# Designing a minibinder for a molybdopterin synthase sulfur carrier subunit

The target, a molybdopterin synthase sulfur carrier subunit from Planctomycetes bacterium RBG_16_64_10: MPIVRLPRHLIHQIAAPSECRAAGVTVAEVLADLERQFPGVRDYVVDDRGVMRQYVNIFIGQQWVQDRIGLSDPVAETDEIMVMQALSGG

The starting binder, a helical protein of 88 residues: DRLYQLYLALLKTKSKDEFANVYREFMFELSNYLNDFPSEYRKERRKFYEDFEKVYNDFLAGKSVEESVNDATEVYEELMEFVKKIEQ

In silico complex, binder last:
């Protein structure tokens, strides 16, 4: 399972660890598994339409997430995912 | 502190893979660091984040490690100058 790192603002807002593992082969699936483990994570990352919030960004390994609408970016078992607050909208 | 240590690590990177791995750690810590600034500096938080993001985007677009480290150094010095100013 990929390693997921969560930003300080999120872990202070909800009862979530700074680092955890989540199942999934796309960003959308990983986010759904994170929400199952730690309710509130999904609302931090996406709006009511399921689109990534302007101020949030995600590293998948060394690359930024590309599909901010469908969150269809592939995620490998060995990937490290970093969720961060992106003030520029990314 | 953590951000400074990551900045020092950036200066020592030699390969593109090494630079990218350290830089994403730096960006992660930077976002936490900037979000702790008082809300009155919202524009400055956004500016510094965007400046560092641009360095990485240019790196992904093909800039060398050496050029990217130099660019990051300029932004880091500007950030530290700003921090000194608001701490007075």
């Amino acid at each position: 399972m990929p390693i997921v790192r969560l930003p300080r603002h999120l872990i202070h807002q909800i009862a979530a660890p700074s680092e955890c593992r989540a199942a999934g082969v796309t960003v959308a699936e990983v986010l759904a598994d994170l929400e199952r483990q730690f309710p509130g994570v999904r609302d931090y990352v996406v709006d009511d339409r399921g689109v990534m919030r302007q101020y949030v960004n995600i590293f998948i390994g060394q690359q930024w997430v590309q599909d901010r609408i469908g969150l269809s970016d592939p995620v490998a078992e060995t990937d490290e995912i970093m969720v961060m607050q992106a003030l520029s909208g990314g | 502190d953590r951000l400074y240590q990551l900045y020092l690590a950036l200066l020592k990177t030699k390969s593109k893979d090494e630079f990218a791995n350290v830089y994403r750690e730096f960006m992660f810590e930077l976002s936490n660091y900037l979000n702790d600034f008082p809300s009155e500096y919202r524009k400055e938080r956004r500016k510094f984040y965007e400046d560092f993001e641009k360095v990485y985007n240019d790196f992904l677009a093909g800039k060398s490690v050496e050029e990217s480290v130099n660019d990051a150094t300029e932004v880091y010095e500007e950030l530290m100058e700003f921090v000194k100013k608001i701490e007075q």

On the target, the site runs across strand residues Arg5, Phe59, Met82 and Met84. Around them lie Arg8 and His9, a loop bearing Gln62 and Trp64, and the tail from Gln85 onward. The binder meets this surface with helices 2 and 3. Every structure and outcome here comes from computation, and none from experiment.

Each design places substitutions in the parent sequence, meaning the best binder so far, and is compared with it.

## Around target Met82 and Met84

Is the N21I/F28W/E50D/E53P variant worse at binding than the parent sequence? Yes, it is predicted to be far worse. Trp28 reaches the same target residues as Phe28, from Arg5 to Met84. But Ile21 cannot make Asn21's hydrogen bond to target Gln62, and Pro53 nearly loses target Trp64. Proline may also distort helix 3, while position 50 has no steady contact either way.

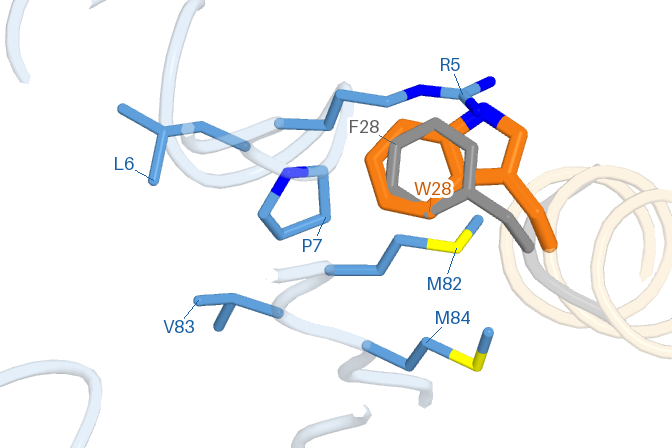
F28W beside target Arg5, Leu6, Pro7, Met82 and Met84, with the old side chain gray, the new one orange and target residues blue. In every panel, a dashed line is a polar contact in that particular model; a bond that most other predictions lack is treated as absent in the text.

Consider F28R/S31H/D36Q/Y49M. Does it raise, lower, or preserve binding? The prediction is a steep drop. Arg28 brings a positive charge close to target Arg5 and gives up Phe28's contact with target Pro7 and Met84. Gln36 loses Asp36's salt bridge to target Arg8. His31 and Met49 find contacts in the target's tail, apparently too little compensation.

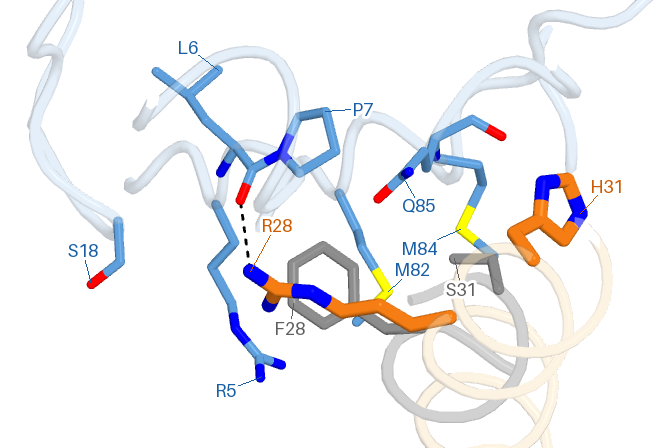
F28R and S31H near target Arg5, Leu6, Met82, Met84 and Gln85.

Does F28L/S31D/D36G/Y49N compromise recognition of the target? Yes, predicted recognition suffers badly. The smaller Leu28 retains only target Arg5 and Met82, and Gly36 removes the salt bridge to target Arg8. Asn49 still touches target Ala86, and Asp31 gains hydrogen bonds to the tail's backbone. Reduced coverage of the greasy patch is a plausible cost, though nothing isolates it.

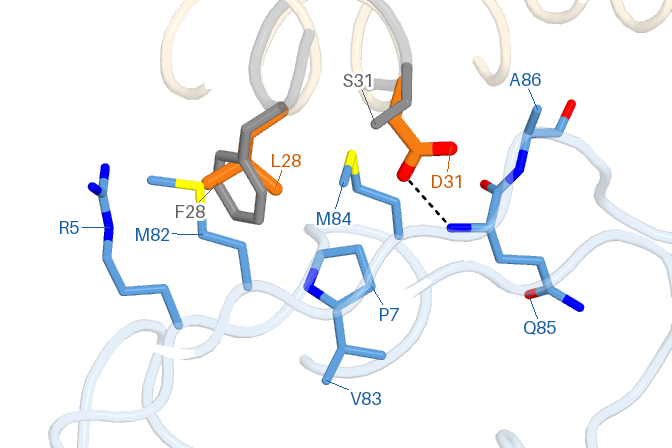
F28L and S31D near target Arg5, Met82, Met84, Gln85 and Ala86.

## The target's tail, Phe59 and Trp64

Is D17E/N35E/R45L/E77I a poorer binder than the parent sequence? Yes, it is expected to bind less well. Glu17 drops Asp17's hydrogen bond to target Gln62. Glu35 leaves target Gln85 to bond with the backbone of Leu87 and Ser88, Leu45 settles against target Leu87, and position 77 stays out of contact. With gains beside the loss, the contacts do not clearly explain the result.

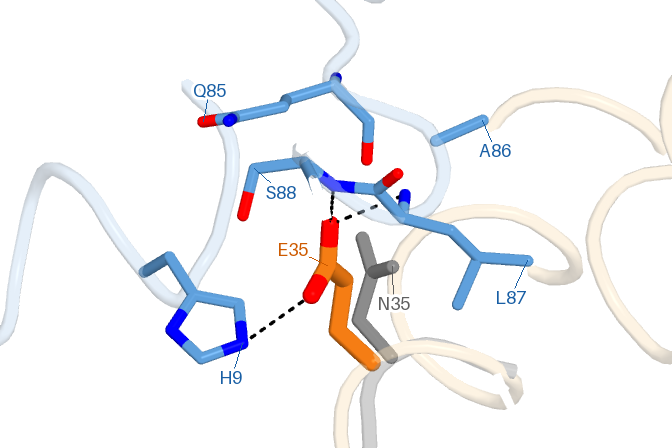
N35E beside target His9 and the tail from Gln85 to Ser88.

Take A20R/R24K/E25T/L60Q. Does binding rise, fall, or hold? It falls sharply in the model. Lys24 keeps Arg24's contacts, including the salt bridge to target Glu80, but Thr25 forfeits Glu25's salt bridge to target Arg5. Arg20 still lies against target Gln62 and Gln60 bonds to its backbone, yet binder Asp17 loses its own bond there. The lost charge pair and crowding around the loop may both matter.

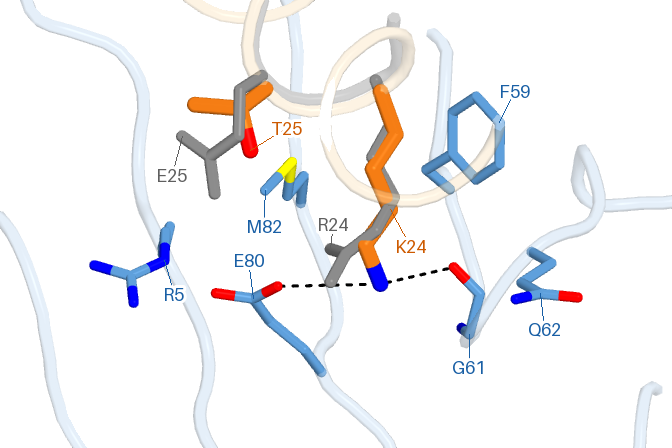
R24K and E25T near target Arg5, Phe59, Glu80 and Met82.

Does E25N/N32K/Y49L/E53L impair recognition? Yes, it is predicted to do so severely, and the binder cannot be placed with confidence. We can reason only from the old contacts. Asn25 removes the charge that paired with target Arg5, and Lys32 puts a positive charge where Asn32 met target Arg8. The leucines replace residues that touched target Ala86 and Trp64.

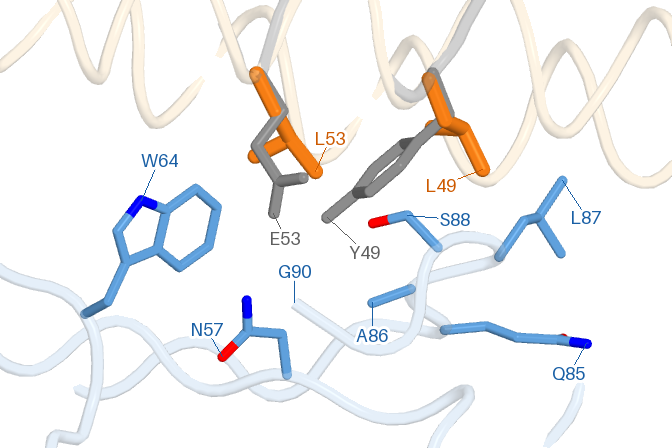
E53L and Y49L, overlaid on the earlier design's pose, near target Asn57, Trp64, Ala86 and Leu87.

Is R24K/D36E/E53I/L60V worse at binding than the parent sequence? Yes, far worse by prediction. Lys24 and Glu36 preserve the salt bridges to target Glu80 and Arg8. Ile53, however, only grazes target Trp64, and Val60 loses Leu60's faint contact with that loop. These β-branched residues also suit helices poorly, which may contribute to a drop the contacts only partly explain.

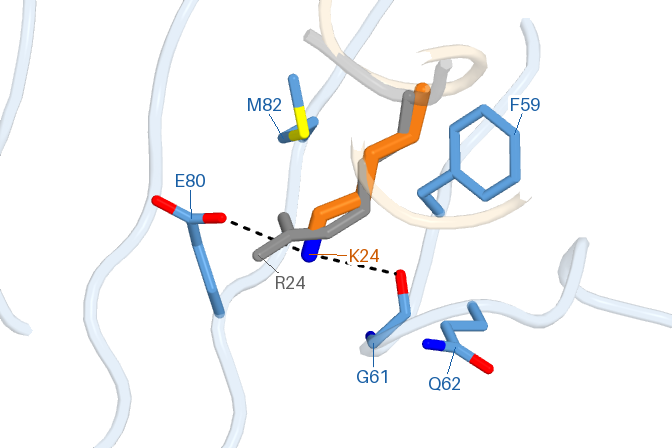
R24K among target Phe59, Gly61, Glu80 and Met82.

Consider D17N/R45K. Does it raise, lower, or preserve binding? Predicted binding is about the same, and the parent sequence stays. Asn17 bonds to target Gln62 as Asp17 does, so that bond seems not to need a charge. Lys45, like Arg45, merely brushes the target's tail.

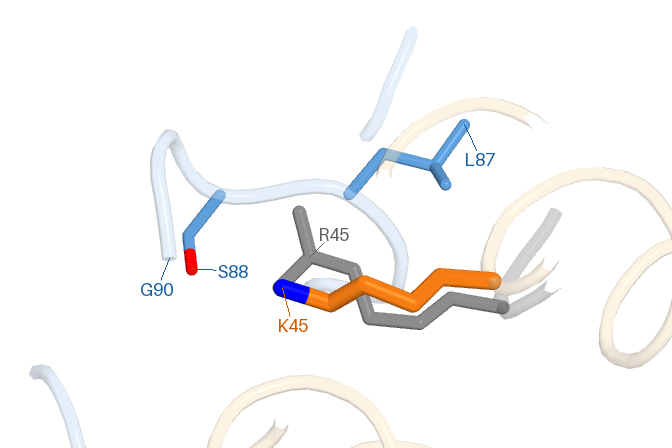
R45K near target Leu87, Ser88 and Gly90.

## Target Arg8, His9 and their surroundings

Does R24V/N32D/N35Y/Y49F compromise recognition? No, predicted recognition improves, and this design becomes the parent sequence. Val24 gives up the salt bridge to target Glu80 but stays against Phe59 and Met82, a good chemical match for a nonpolar side chain. Asp32 keeps a hydrogen bond to the backbone of target Arg8 and brings a complementary charge.

Where Asn35 touched only target Gln85, Tyr35 also covers His9 and Leu87 and hydrogen-bonds to His9. Phe49 shifts the contact at its position from target Ala86 to Leu87. A better-enclosed tail is a reasonable explanation, but the credit belongs to the substitutions as a group.

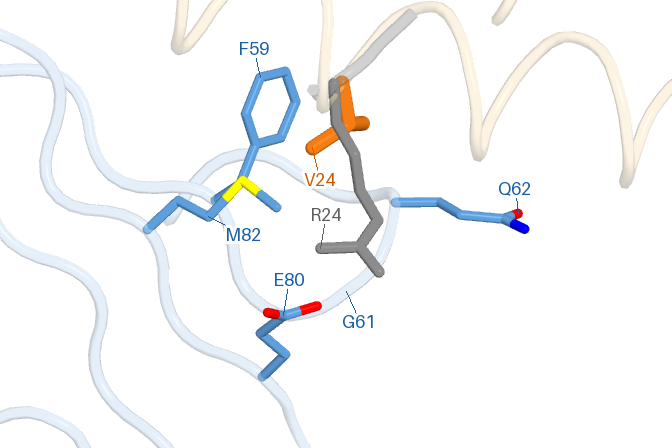
R24V among target Phe59, Gly61, Glu80 and Met82.

Is E29P/D32L/L34A/Y35L weaker than this new parent sequence? Yes, it is computed to be much weaker. Leu32 loses Asp32's hydrogen bond and hardly reaches target Arg8, while Leu35 lets go of target His9. Ala34 still touches target Leu87. Pro29 makes no steady contact and probably disturbs the helix carrying most of the interface.

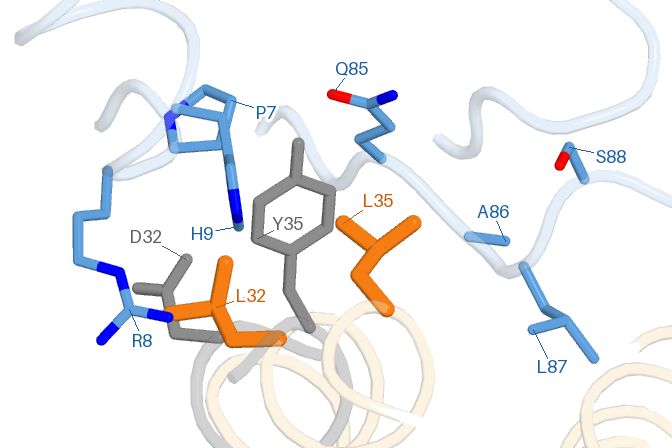
Y35L and D32L near target Arg8, His9, Gln85 and Leu87.

Now take S31A/E53K. Does it raise, lower, or preserve binding? It raises predicted binding, and both substitutions are carried forward. Ala31 trades Ser31's hydrogen bond to the backbone of target Gln85 for nonpolar contact with Ala86, while staying against Met84. Binder Leu34 and Tyr35 now reach target Ala86 too, although Tyr35 loses its bond to His9.

Lys53 remains against target Trp64 and adds a hydrogen bond to target Asn57, despite the like charge of target Arg68 nearby. Either a snugger tail or that new bond could account for the gain.

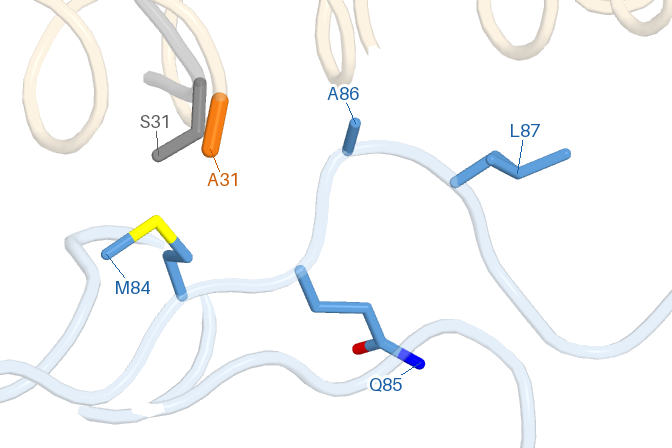
S31A beside target Met84, Gln85, Ala86 and Leu87.

Does A20D/E25W compromise recognition? Yes, the model shows a large loss. Trp25 lies against target Arg5 and Met82 but cannot replace Glu25's salt bridge. Asp20 has little of Ala20's contact with target Gln62, and binder Asp17 and Asn21 both lose their bonds to that glutamine. Added surface seems a poor trade for these polar pairings.

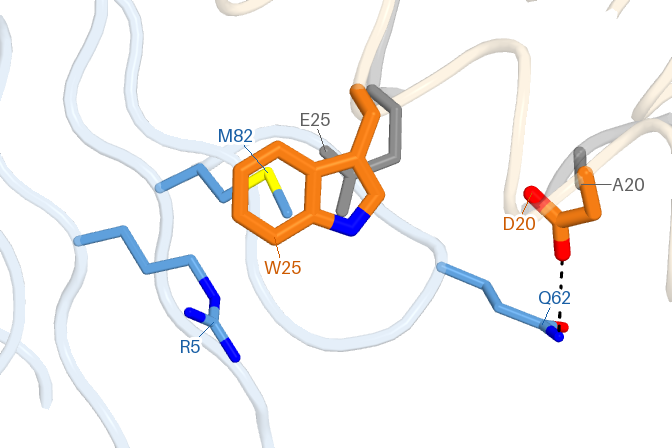
E25W and A20D near target Arg5, Gln62 and Met82.

Is D32Q/R46L worse at binding than the parent sequence? No, the two are predicted to be comparable, so the parent sequence stays. Gln32 lacks the salt bridge Asp32 now makes with target Arg8, but keeps the backbone hydrogen bond and adds contact with target Pro7. Leu46 touches target Tyr55 and Leu87 just as Arg46 does. Neither charge appears essential here.

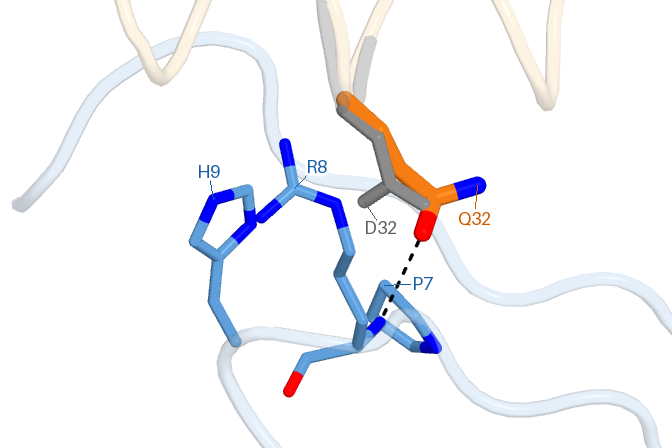
D32Q beside target Pro7, Arg8 and His9.

Consider D17T/A31N/D32Y/K53V. Does binding rise, fall, or hold? The predicted fall is large. Tyr32 bonds to the backbone of target Leu6 in place of Arg8, and the salt bridges from binder positions 29 and 32 to Arg8 vanish. Val53 loses the bond to target Asn57, while Thr17 holds target Gln62 through a backbone hydrogen bond. Asn31 bonds to the backbone of target Gln85 but leaves Ala86. His31 and Asp31 made that bond too, in designs that fared as poorly, suggesting that small size matters more here.

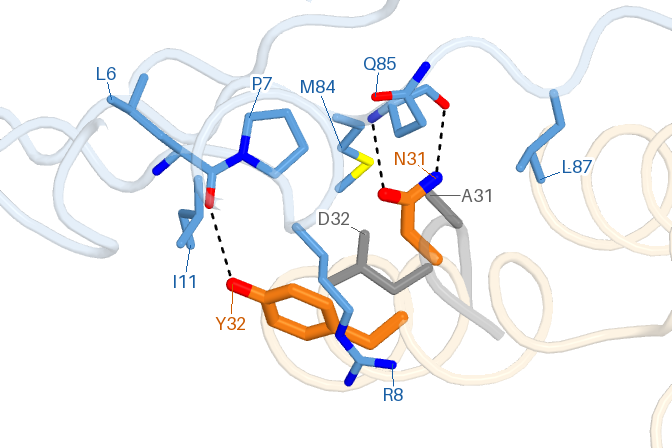
D32Y and A31N near target Leu6, Pro7, Arg8, Met84 and Gln85.

## Along binder helices 2 and 3

Does V24L/Y35W/R45N/R46F impair recognition? Yes, predicted recognition is much poorer. Leu24 keeps target Phe59 but loses Met82. Trp35 loses Tyr35's contact and backbone hydrogen bond with target Ala86, Phe46 exchanges target Leu87 for Gln54, and Asn45 remains marginal. Binder Asp17 and Asn21 also release target Gln62, so the new shapes may shift the whole helix.

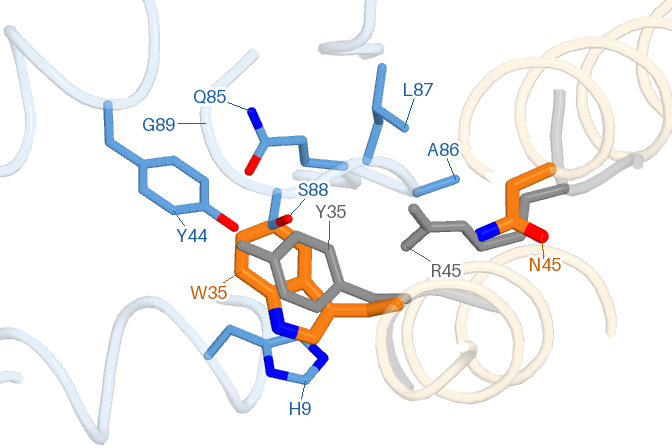
Y35W and R45N near target His9 and the tail from Gln85 to Gly89.

Is E29M/D32Q/N57F/L60N a poorer binder than the parent sequence? Yes, it is expected to be far poorer. Gln32 was tolerated alongside R46L, but with Met29 neither position offers target Arg8 a salt bridge. Phe57 also abandons the hydrogen bond from binder Asn57 to target Trp64, while Asn60 stays peripheral. Either loss could be responsible.

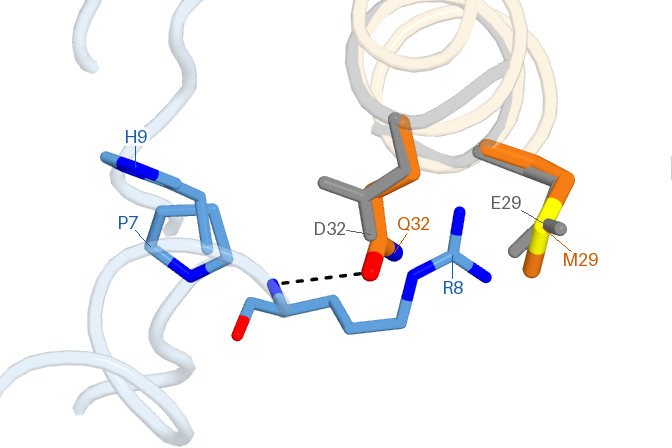
D32Q and E29M near target Pro7, Arg8 and His9.

Consider V24N/F28Y. Does it raise, lower, or preserve binding? It roughly preserves predicted binding, and the parent sequence stays. Asn24 keeps Val24's contacts with target Phe59 and Met82 and bonds to the backbone of target Gly61, so this position need not be nonpolar. Tyr28 gains a bond to the backbone of target Leu6 but loses Met84, perhaps an even exchange.

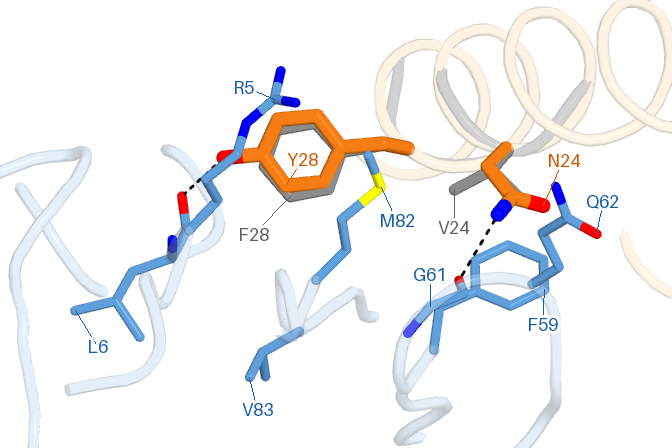
F28Y and V24N near target Arg5, Leu6, Phe59, Gly61 and Met82.

## What this target wants from a binder

The best design carries R24V/S31A/N32D/N35Y/Y49F/E53K. It is predicted to bind better than the starting binder, with a confidently modelled interface.

Its sequence: DRLYQLYLALLKTKSKDEFANVYVEFMFELADYLYDFPSEYRKERRKFFEDFKKVYNDFLAGKSVEESVNDATEVYEELMEFVKKIEQ

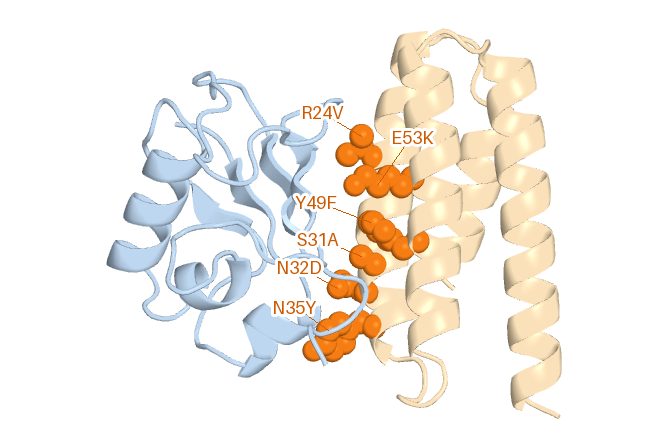
The whole final complex, with the target pale blue, the binder pale orange and side chains that differ from the start as orange spheres.

Because substitutions came in groups, preferences at single positions are inferences. At the center, the predictions favor phenylalanine or tyrosine at binder position 28, over target Arg5, Leu6 and Met82. They favor a compact residue such as valine or asparagine at 24, against target Phe59 and Met82, and alanine at 31, against target Met84 and Ala86. Binder Tyr35 and Phe49 flank the target's tail.

Around that center, they favor binder Glu25 opposite target Arg5, and an acid at binder position 29 or 32 facing target Arg8, with 32 also bonding to its backbone. Binder Asp17 or Asn17, Ala20 and Asn21 suit target Gln62. Binder Lys53 and Asn57 supply hydrogen bonds to target Asn57 and Trp64, respectively.

The predictions argue against prolines within the binding helices, positive charges facing target Arg5 or Arg8, larger residues at binder positions 20 and 31, aliphatic residues at 53, and tryptophan at 25, 28 or 35. They favor keeping the central fit and the surrounding polar pairings intact together.